Minibinder design against a bacterial AsnC-family transcriptional regulator

The starting design is a 64-residue minibinder with two helices joined by a long, acidic loop. Its first helix lies against a largely helical patch of the target, a bacterial AsnC-family transcriptional regulator, while the loop and second helix add peripheral contacts.

Target sequence: MKERPLVLDEVDRRIIEELQRNGRESYKNIARKLGVSDGTVRLRTERMIKNDYLRITASVNPLYFENSLIAMVGINLEERANPAIMEKISKVNGVQSVINVSGRFDLLVEVFVQSRNAFRQFLVDDLSNVGCIKSTETFMFLDAIDKWAEHKE

Starting binder: HMTKREKLQMQLADNIEYLQEAIARKNNGEDDADSPGDDDGYTFDDRIANAKKMIAKYKYLLAQ

Every structure and outcome described here is a model prediction, not an experimental result.

On the first helix, binder Gln11 and Asn15 hydrogen-bond to target Ser37, Asp14 forms a salt bridge with target Arg44, and Tyr18 rests against target Gly39, Arg42 and Leu43. Binder Arg25, Ser35 and Arg47 all engage target Glu46. Each trial mutates the best design so far, called the parent sequence, and is compared with it.

Trial 1 combines p.Gln11His, p.Ser35Asn, p.Arg47Lys and p.Tyr58Phe, and weakens predicted affinity. The variant cannot be placed reliably on the target. All four binder positions made contacts, Gln11 and Tyr58 at target Ser37 and Ser35 and Arg47 at target Glu46, so even these fairly conservative swaps may disturb several attachments at once.

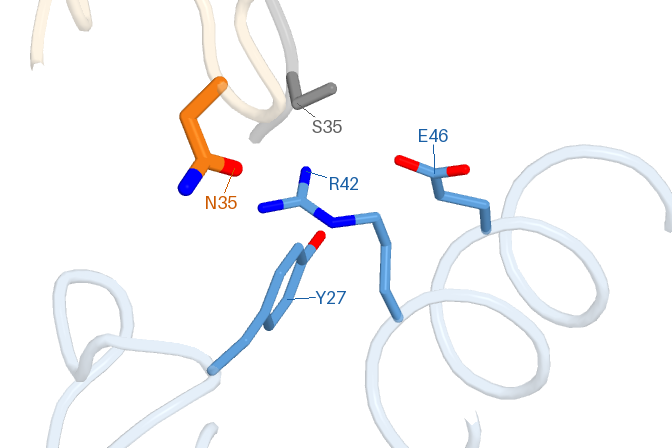
The p.Ser35Asn mutation, overlaid on the earlier pose near target Tyr27, Arg42 and Glu46, with the old side chain gray, the new one orange and target residues blue. Dashes in these pictures mark polar contacts in a single prediction; the text counts only contacts that most of the models share.

In trial 2, the binder carrying p.Gly37Asp and p.Asn50Phe is predicted to underperform the parent sequence. Its pose is uncertain. Binder Gly37 only grazed target Glu25, Ser26 and Tyr27, and Asn50 grazed target Asp38. An aspartate could stiffen the loop or repel that glutamate, but such faint contacts settle little.

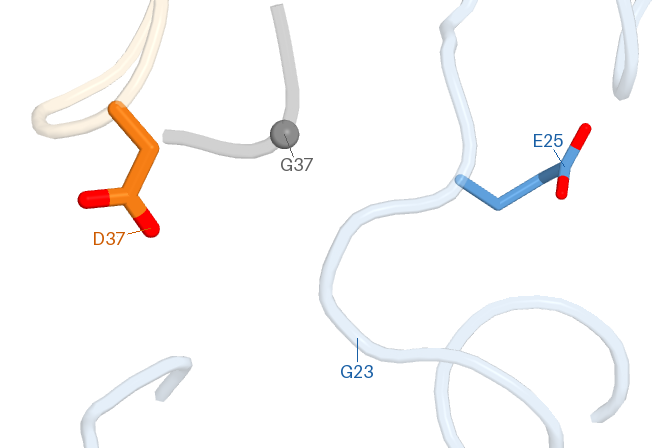
The p.Gly37Asp mutation, overlaid on the earlier pose near target Gly23 and Glu25.

Trial 3 evaluates p.Met10Thr, p.Asp38Glu and p.Asp39Val, and the computed call is unfavorable. No dependable pose emerges. The two loop aspartates had little or no contact, whereas binder Met10 lay against target Val11 and Arg44, which a short threonine may struggle to reach.

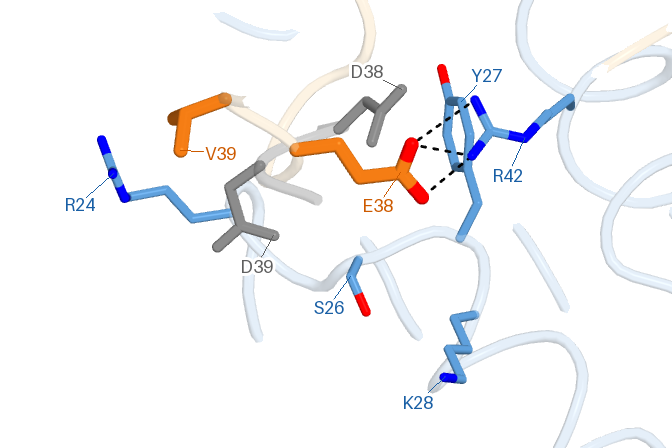
The p.Asp38Glu and p.Asp39Val mutations, with target Arg24, Tyr27, Lys28 and Arg42.

For trial 4, with p.Asp38Ile, p.Asp40Asn and p.Tyr58Ile, predicted affinity is down. The binder's placement is again unresolved. The mutations remove two acids lying loosely near target Arg42 and Lys28, along with the ring against target Ser37, and any of these losses could matter.

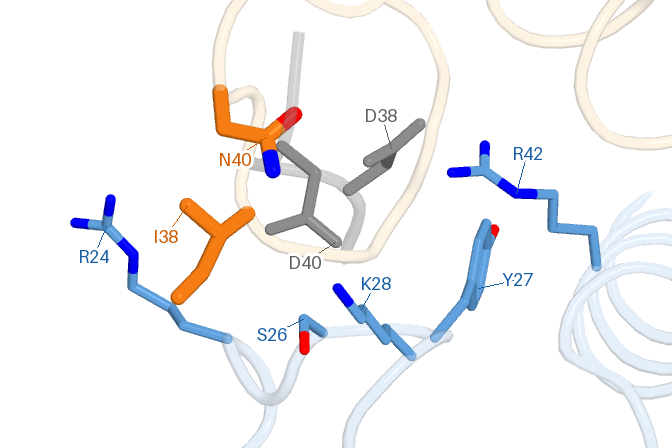
The p.Asp38Ile and p.Asp40Asn mutations, with target Ser26, Tyr27, Lys28 and Arg42.

In trial 5, it would seem that p.Ser35Val, p.Asp38Arg, p.Asp39Glu and p.Lys52Glu leave modelled affinity higher. Binder Val35 trades serine's hydrogen bond to target Glu46 for packing against target Glu46, Ile49 and Lys50. Where aspartate hardly made contact, binder Arg38 hydrogen-bonds to the backbone of target Gly23 and Glu25 and lies against target Tyr27 and Ile56. Arginine plausibly suits this spot because it combines a long stem for packing with a tip rich in hydrogen-bond donors.

Binder Asp40 also gains a salt bridge to target Arg42, although Pro36 loses its hold on target Tyr27 and Ile49 and Arg25 now sits near the like-charged target Lys50. Binder positions 39 and 52 stay unengaged. No mutation can be credited alone, and all four enter the parent sequence.

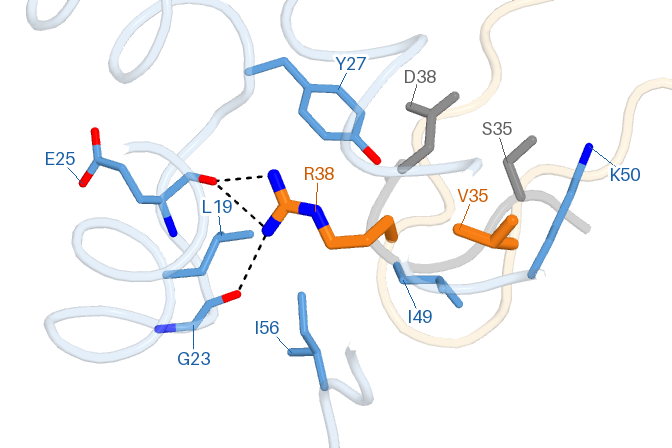
The p.Asp38Arg and p.Ser35Val mutations, with the old binder overlaid on the new pose near target Gly23, Glu25, Tyr27, Ile49, Lys50 and Ile56.

Trial 6 pairs p.Lys4Glu with p.Met54Asp, and improves predicted affinity. The contacts do not explain this: binder position 4 has no lasting partner either way, and Asp54 only brushes target Ser37, where methionine packed. Both mutations are carried forward.

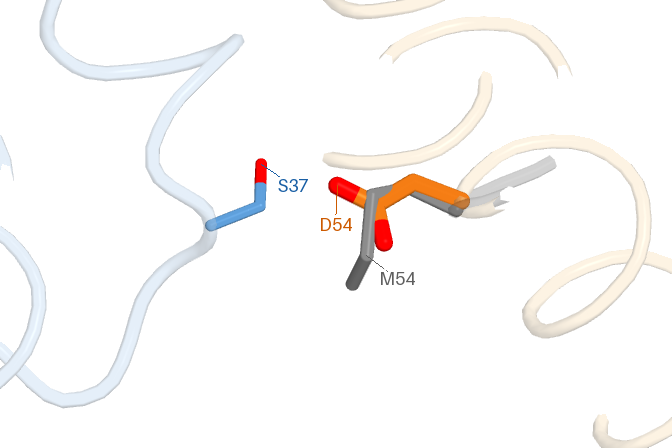
The p.Met54Asp mutation, with target Ser37.

In trial 7, the binder carrying p.Gln9Glu and p.Arg47Gln is predicted to fall far short of the parent sequence. Binder position 9 stays out of contact. Gln47 gives up arginine's salt bridge to target Glu46, along with its unfavorable closeness to target Arg42. Binder Asn15 gains packing on target Gly39, but Val35 comes away from target Glu46 and Ile49. The loop may be loosening, though which mutation is responsible is unclear.

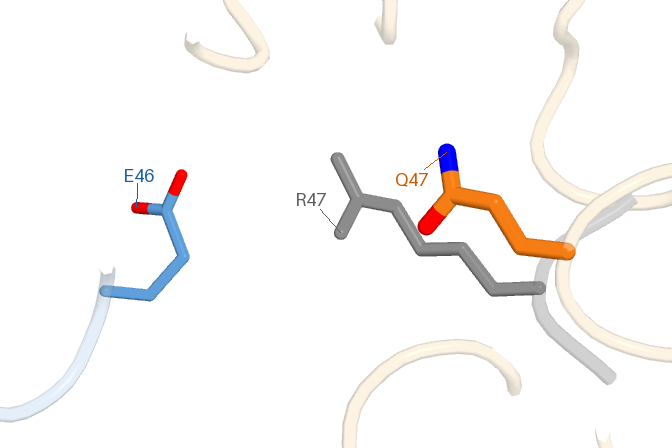
The p.Arg47Gln mutation, with target Glu46.

Trial 8 evaluates p.His1Ser and p.Asp40Pro, and the computed call is unfavorable. Binder position 1 touches nothing steadily. Proline removes the salt bridge from binder position 40 to target Arg42, and Glu39 takes it over. However, binder Val35 slips off target Glu46 and Arg38 off target Ile56, suggesting that the rigid proline reshapes the loop.

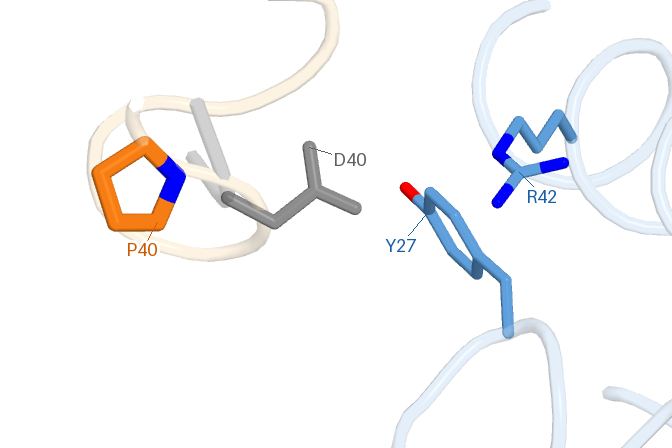
The p.Asp40Pro mutation, with target Tyr27 and Arg42.

For trial 9, with p.Gln11His, p.Val35Ser, p.Glu39Asp and p.Lys59Leu, predicted affinity is sharply down. No trustworthy pose remains. Binder positions 39 and 59 had no stable partners, so the likelier causes are replacing Gln11, which fitted against target Val36 and Ser37, and Val35, which covered target Glu46 and Ile49.

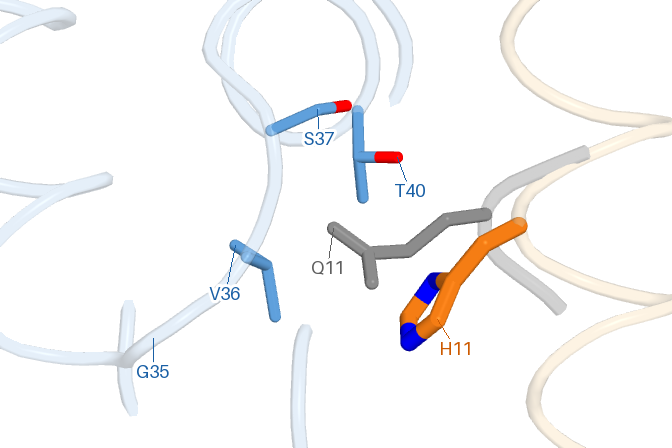
The p.Gln11His mutation, with target Gly35, Val36, Ser37 and Thr40.

In trial 10, it would seem that p.Gln11His, p.Asp14Glu and p.Tyr18Phe leave modelled affinity much lower. The variant has no settled placement. All three mutations fall on the first helix's binding face. Binder Asp14 bonded to both target Thr40 and Arg44, a geometry that the longer glutamate may spoil, while phenylalanine keeps the ring that lay over target Leu43 but drops its hydroxyl.

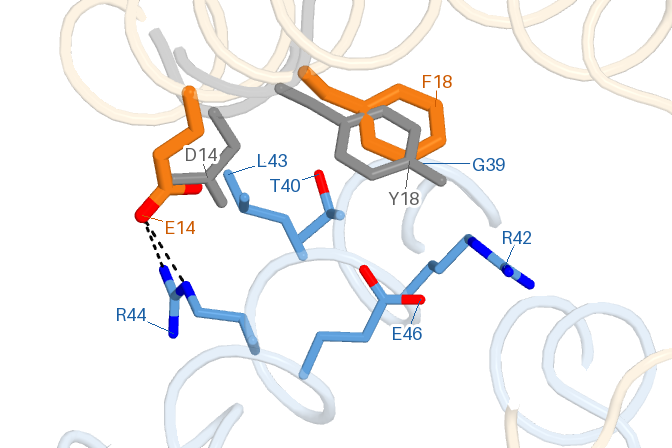
The p.Tyr18Phe and p.Asp14Glu mutations, with target Thr40, Arg42, Leu43, Arg44 and Glu46.

Trial 11 combines p.Arg38Trp with p.Tyr58Gly, and greatly weakens predicted affinity. The pose becomes unreliable. Tryptophan is poorly equipped to repeat arginine's bonds to the backbone of target Gly23 and Glu25. Glycine removes the ring against target Ser37 and may also destabilize the binder's second helix.

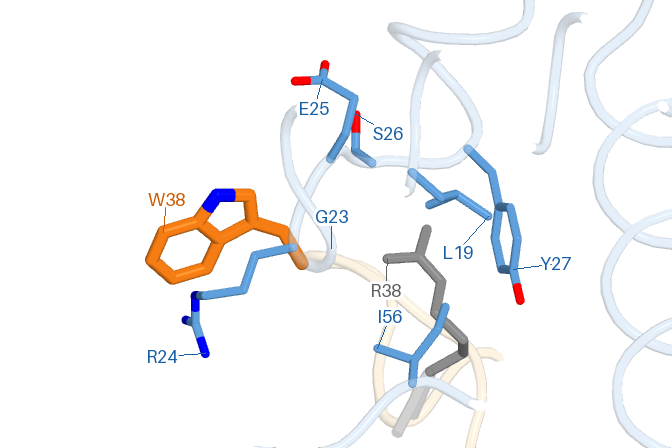
The p.Arg38Trp mutation, overlaid on the earlier pose near target Gly23, Glu25, Tyr27 and Ile56.

In trial 12, the binder carrying p.Asp14Arg and p.Arg38Glu is predicted to underperform the parent sequence by a wide margin. It finds no convincing pose. Both charge reversals look mismatched: binder position 14 would present a positive charge to target Arg44, and position 38 an acid to the backbone oxygens that likely accepted arginine's hydrogen bonds.

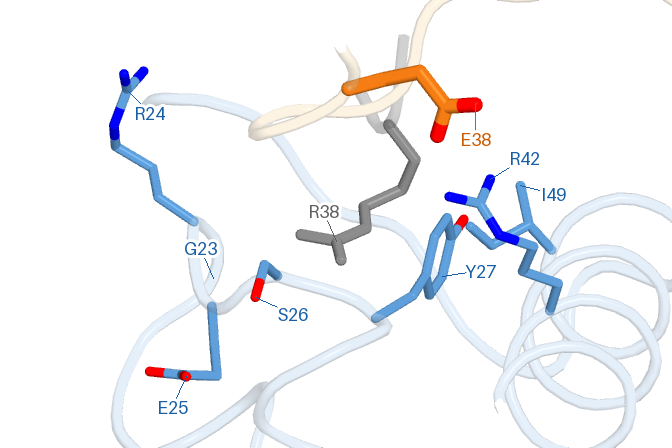
The p.Arg38Glu mutation, overlaid on the earlier pose near target Gly23, Glu25, Tyr27 and Arg42.

Trial 13 evaluates p.Asp34Val and p.Arg47Tyr, and the computed call is strongly unfavorable. The binder's position is left undetermined. Binder Asp34 had no regular contact, while Arg47 paired with target Glu46. Tyrosine's bulk or a changed loop shape could be responsible, but the contacts cannot tell.

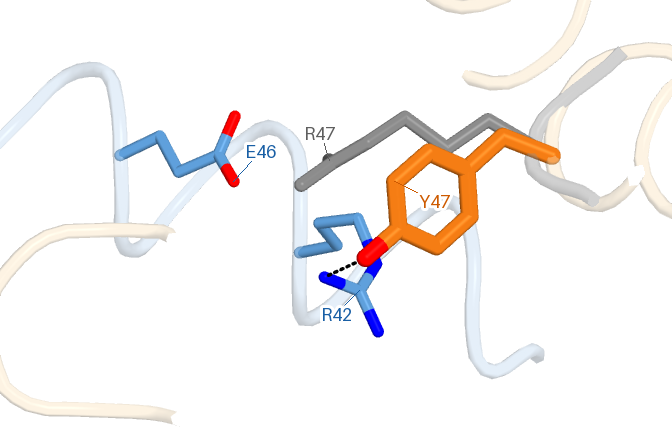
The p.Arg47Tyr mutation, with target Arg42 and Glu46.

For trial 14, with p.Asn15His and p.Pro36Phe, predicted affinity is far down. Again there is no firm pose. Histidine may be too large to keep binder Asn15's hydrogen bond to target Ser37. Phenylalanine adds bulk where binder Pro36 merely skimmed target Ile49 and Ile56, and removes a constraint on the loop.

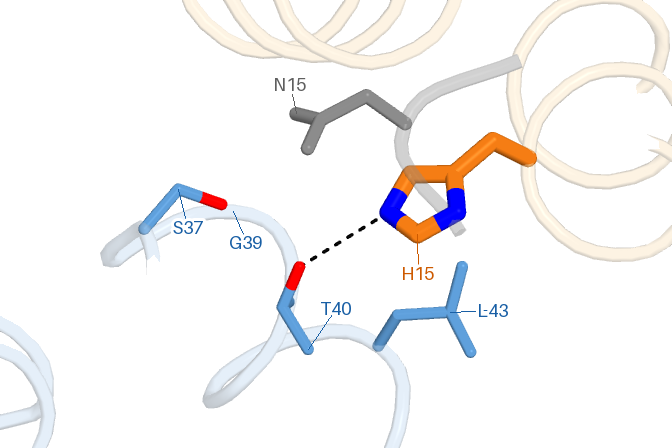
The p.Asn15His mutation, with target Ser37, Gly39, Thr40 and Leu43.

In trial 15, it would seem that p.Met10Asn, p.Gln11His, p.Val35Ser and p.Arg38Asp leave modelled affinity much lower. The complex cannot be modelled with confidence. The variant reverts both loop residues that gained packing in trial 5 and alters the binder's contacts with target Val11, Val36 and Ser37, probably weakening both ends of the interface.

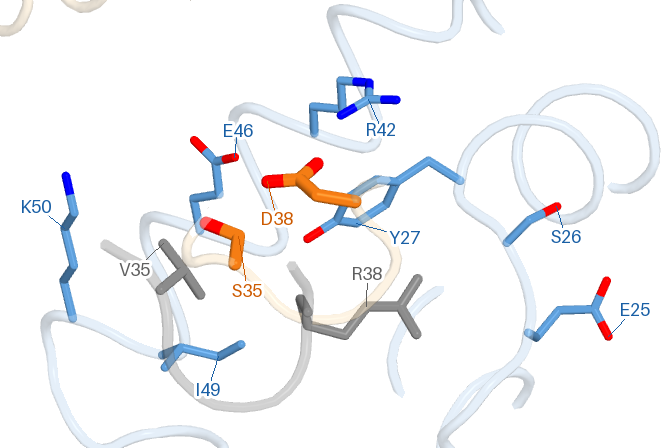
The p.Arg38Asp and p.Val35Ser mutations, overlaid on the earlier pose near target Glu25, Tyr27, Glu46 and Ile49.

Trial 16 pairs p.Glu21Leu with p.Ala22Gly, and improves predicted affinity. Binder Glu21 only skimmed target Leu43 and, in the starting design, sat near the like-charged target Glu46. Leucine packs against that glutamate, so exchanging an acid for a neutral side chain is a plausible benefit. Binder position 22 stays out of contact, and Asp40 gains packing on target Tyr27. Both mutations join the parent sequence.

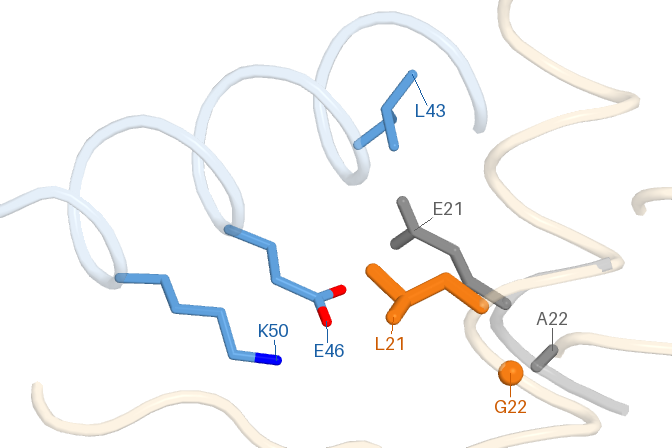
The p.Glu21Leu and p.Ala22Gly mutations, with target Leu43, Glu46 and Lys50.

In trial 17, the binder carrying p.Arg38Tyr and p.Tyr58Gly is predicted to do far worse than the parent sequence. Neither new residue holds a contact. Position 38 loses its backbone bonds and its packing on target Leu19, Tyr27 and Ile56, and position 58 leaves target Ser37. Binder Leu21 and Asp40 also disengage, and new contacts from Pro36 to target Glu46 and Glu39 to target Arg42 apparently cannot compensate. As in trial 11, the glycine prevents blaming the aromatic residue alone.

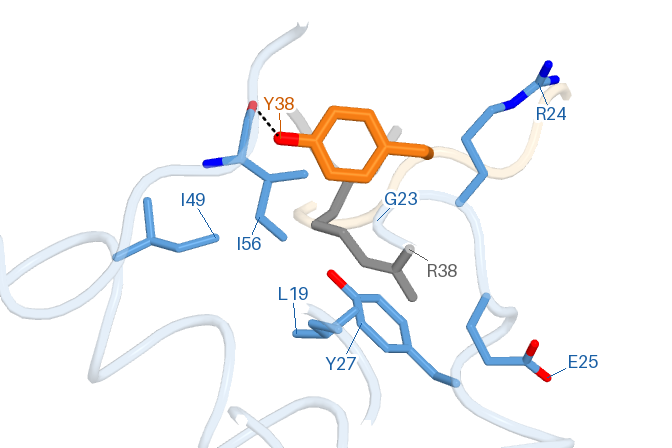
The p.Arg38Tyr mutation, with target Leu19, Gly23, Glu25, Tyr27 and Ile56.

Trial 18 evaluates p.His1Ser, p.Arg47Gln and p.Tyr58Phe, and the computed call is favorable. Binder Ser1 makes no contact, and Phe58 packs on target Ser37 as tyrosine did, suggesting that the hydroxyl is dispensable. Binder positions 21, 25 and 47 all release target Glu46, while Tyr18 now packs against it and hydrogen-bonds to it. Binder Pro36 regains target Ile49, and Arg38 loses its bond to target Gly23. All three mutations are kept. Each appeared earlier in a losing combination, so their effects seem to depend on the surrounding sequence.

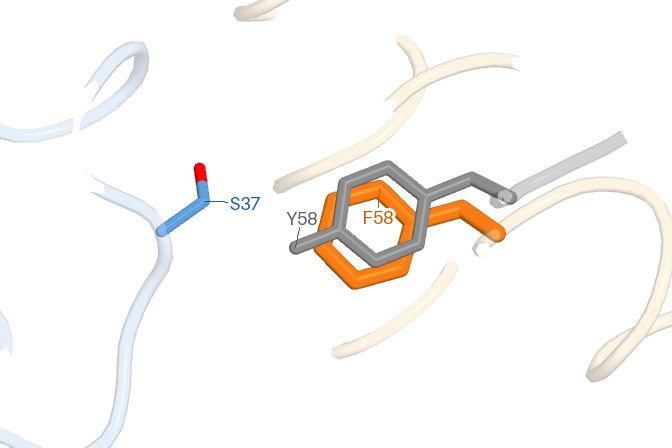
The p.Tyr58Phe mutation, with target Ser37.

The trial 18 design is the best overall, with a confidently modelled interface and predicted binding far better than the start. It accumulates the mutations of trials 5, 6, 16 and 18.

Final binder: SMTEREKLQMQLADNIEYLQLGIARKNNGEDDADVPGREDGYTFDDQIANAEKDIAKFKYLLAQ

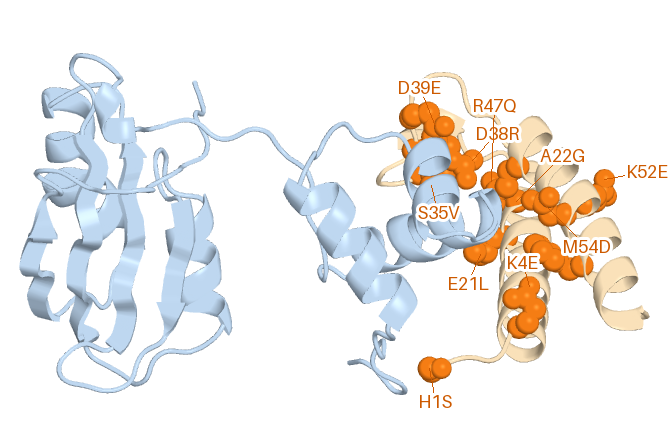
The whole final complex, with the target pale blue, the binder pale orange and side chains that differ from the start as orange spheres.

The predictions favor keeping the first helix's binding face. That means a long nonpolar Met10 against target Val11, the amides Gln11 and Asn15 at target Ser37, and a short acid, Asp14, between target Thr40 and Arg44. Binder Tyr18 supplies a ring over target Gly39, Arg42 and Leu43 and a hydrogen bond to target Glu46. Nearby, the favored design has a neutral residue at binder position 21 and an aromatic ring at 58.

In the binder's loop, the predictions favor a small hydrophobic residue at 35, arginine at 38, and an acid at 39 or 40 for target Arg42. The loop's exact partners are less certain: the final model pairs Arg38 with target Glu46 and has the Gly37 backbone bonding to target Tyr27.

The predictions argue against histidine at binder position 11 or 15, a positive charge at 14, acidic or aromatic residues at 38, proline at 40 and glycine at 58. Every mutation was tested in company, so these cautions are inferences from combinations.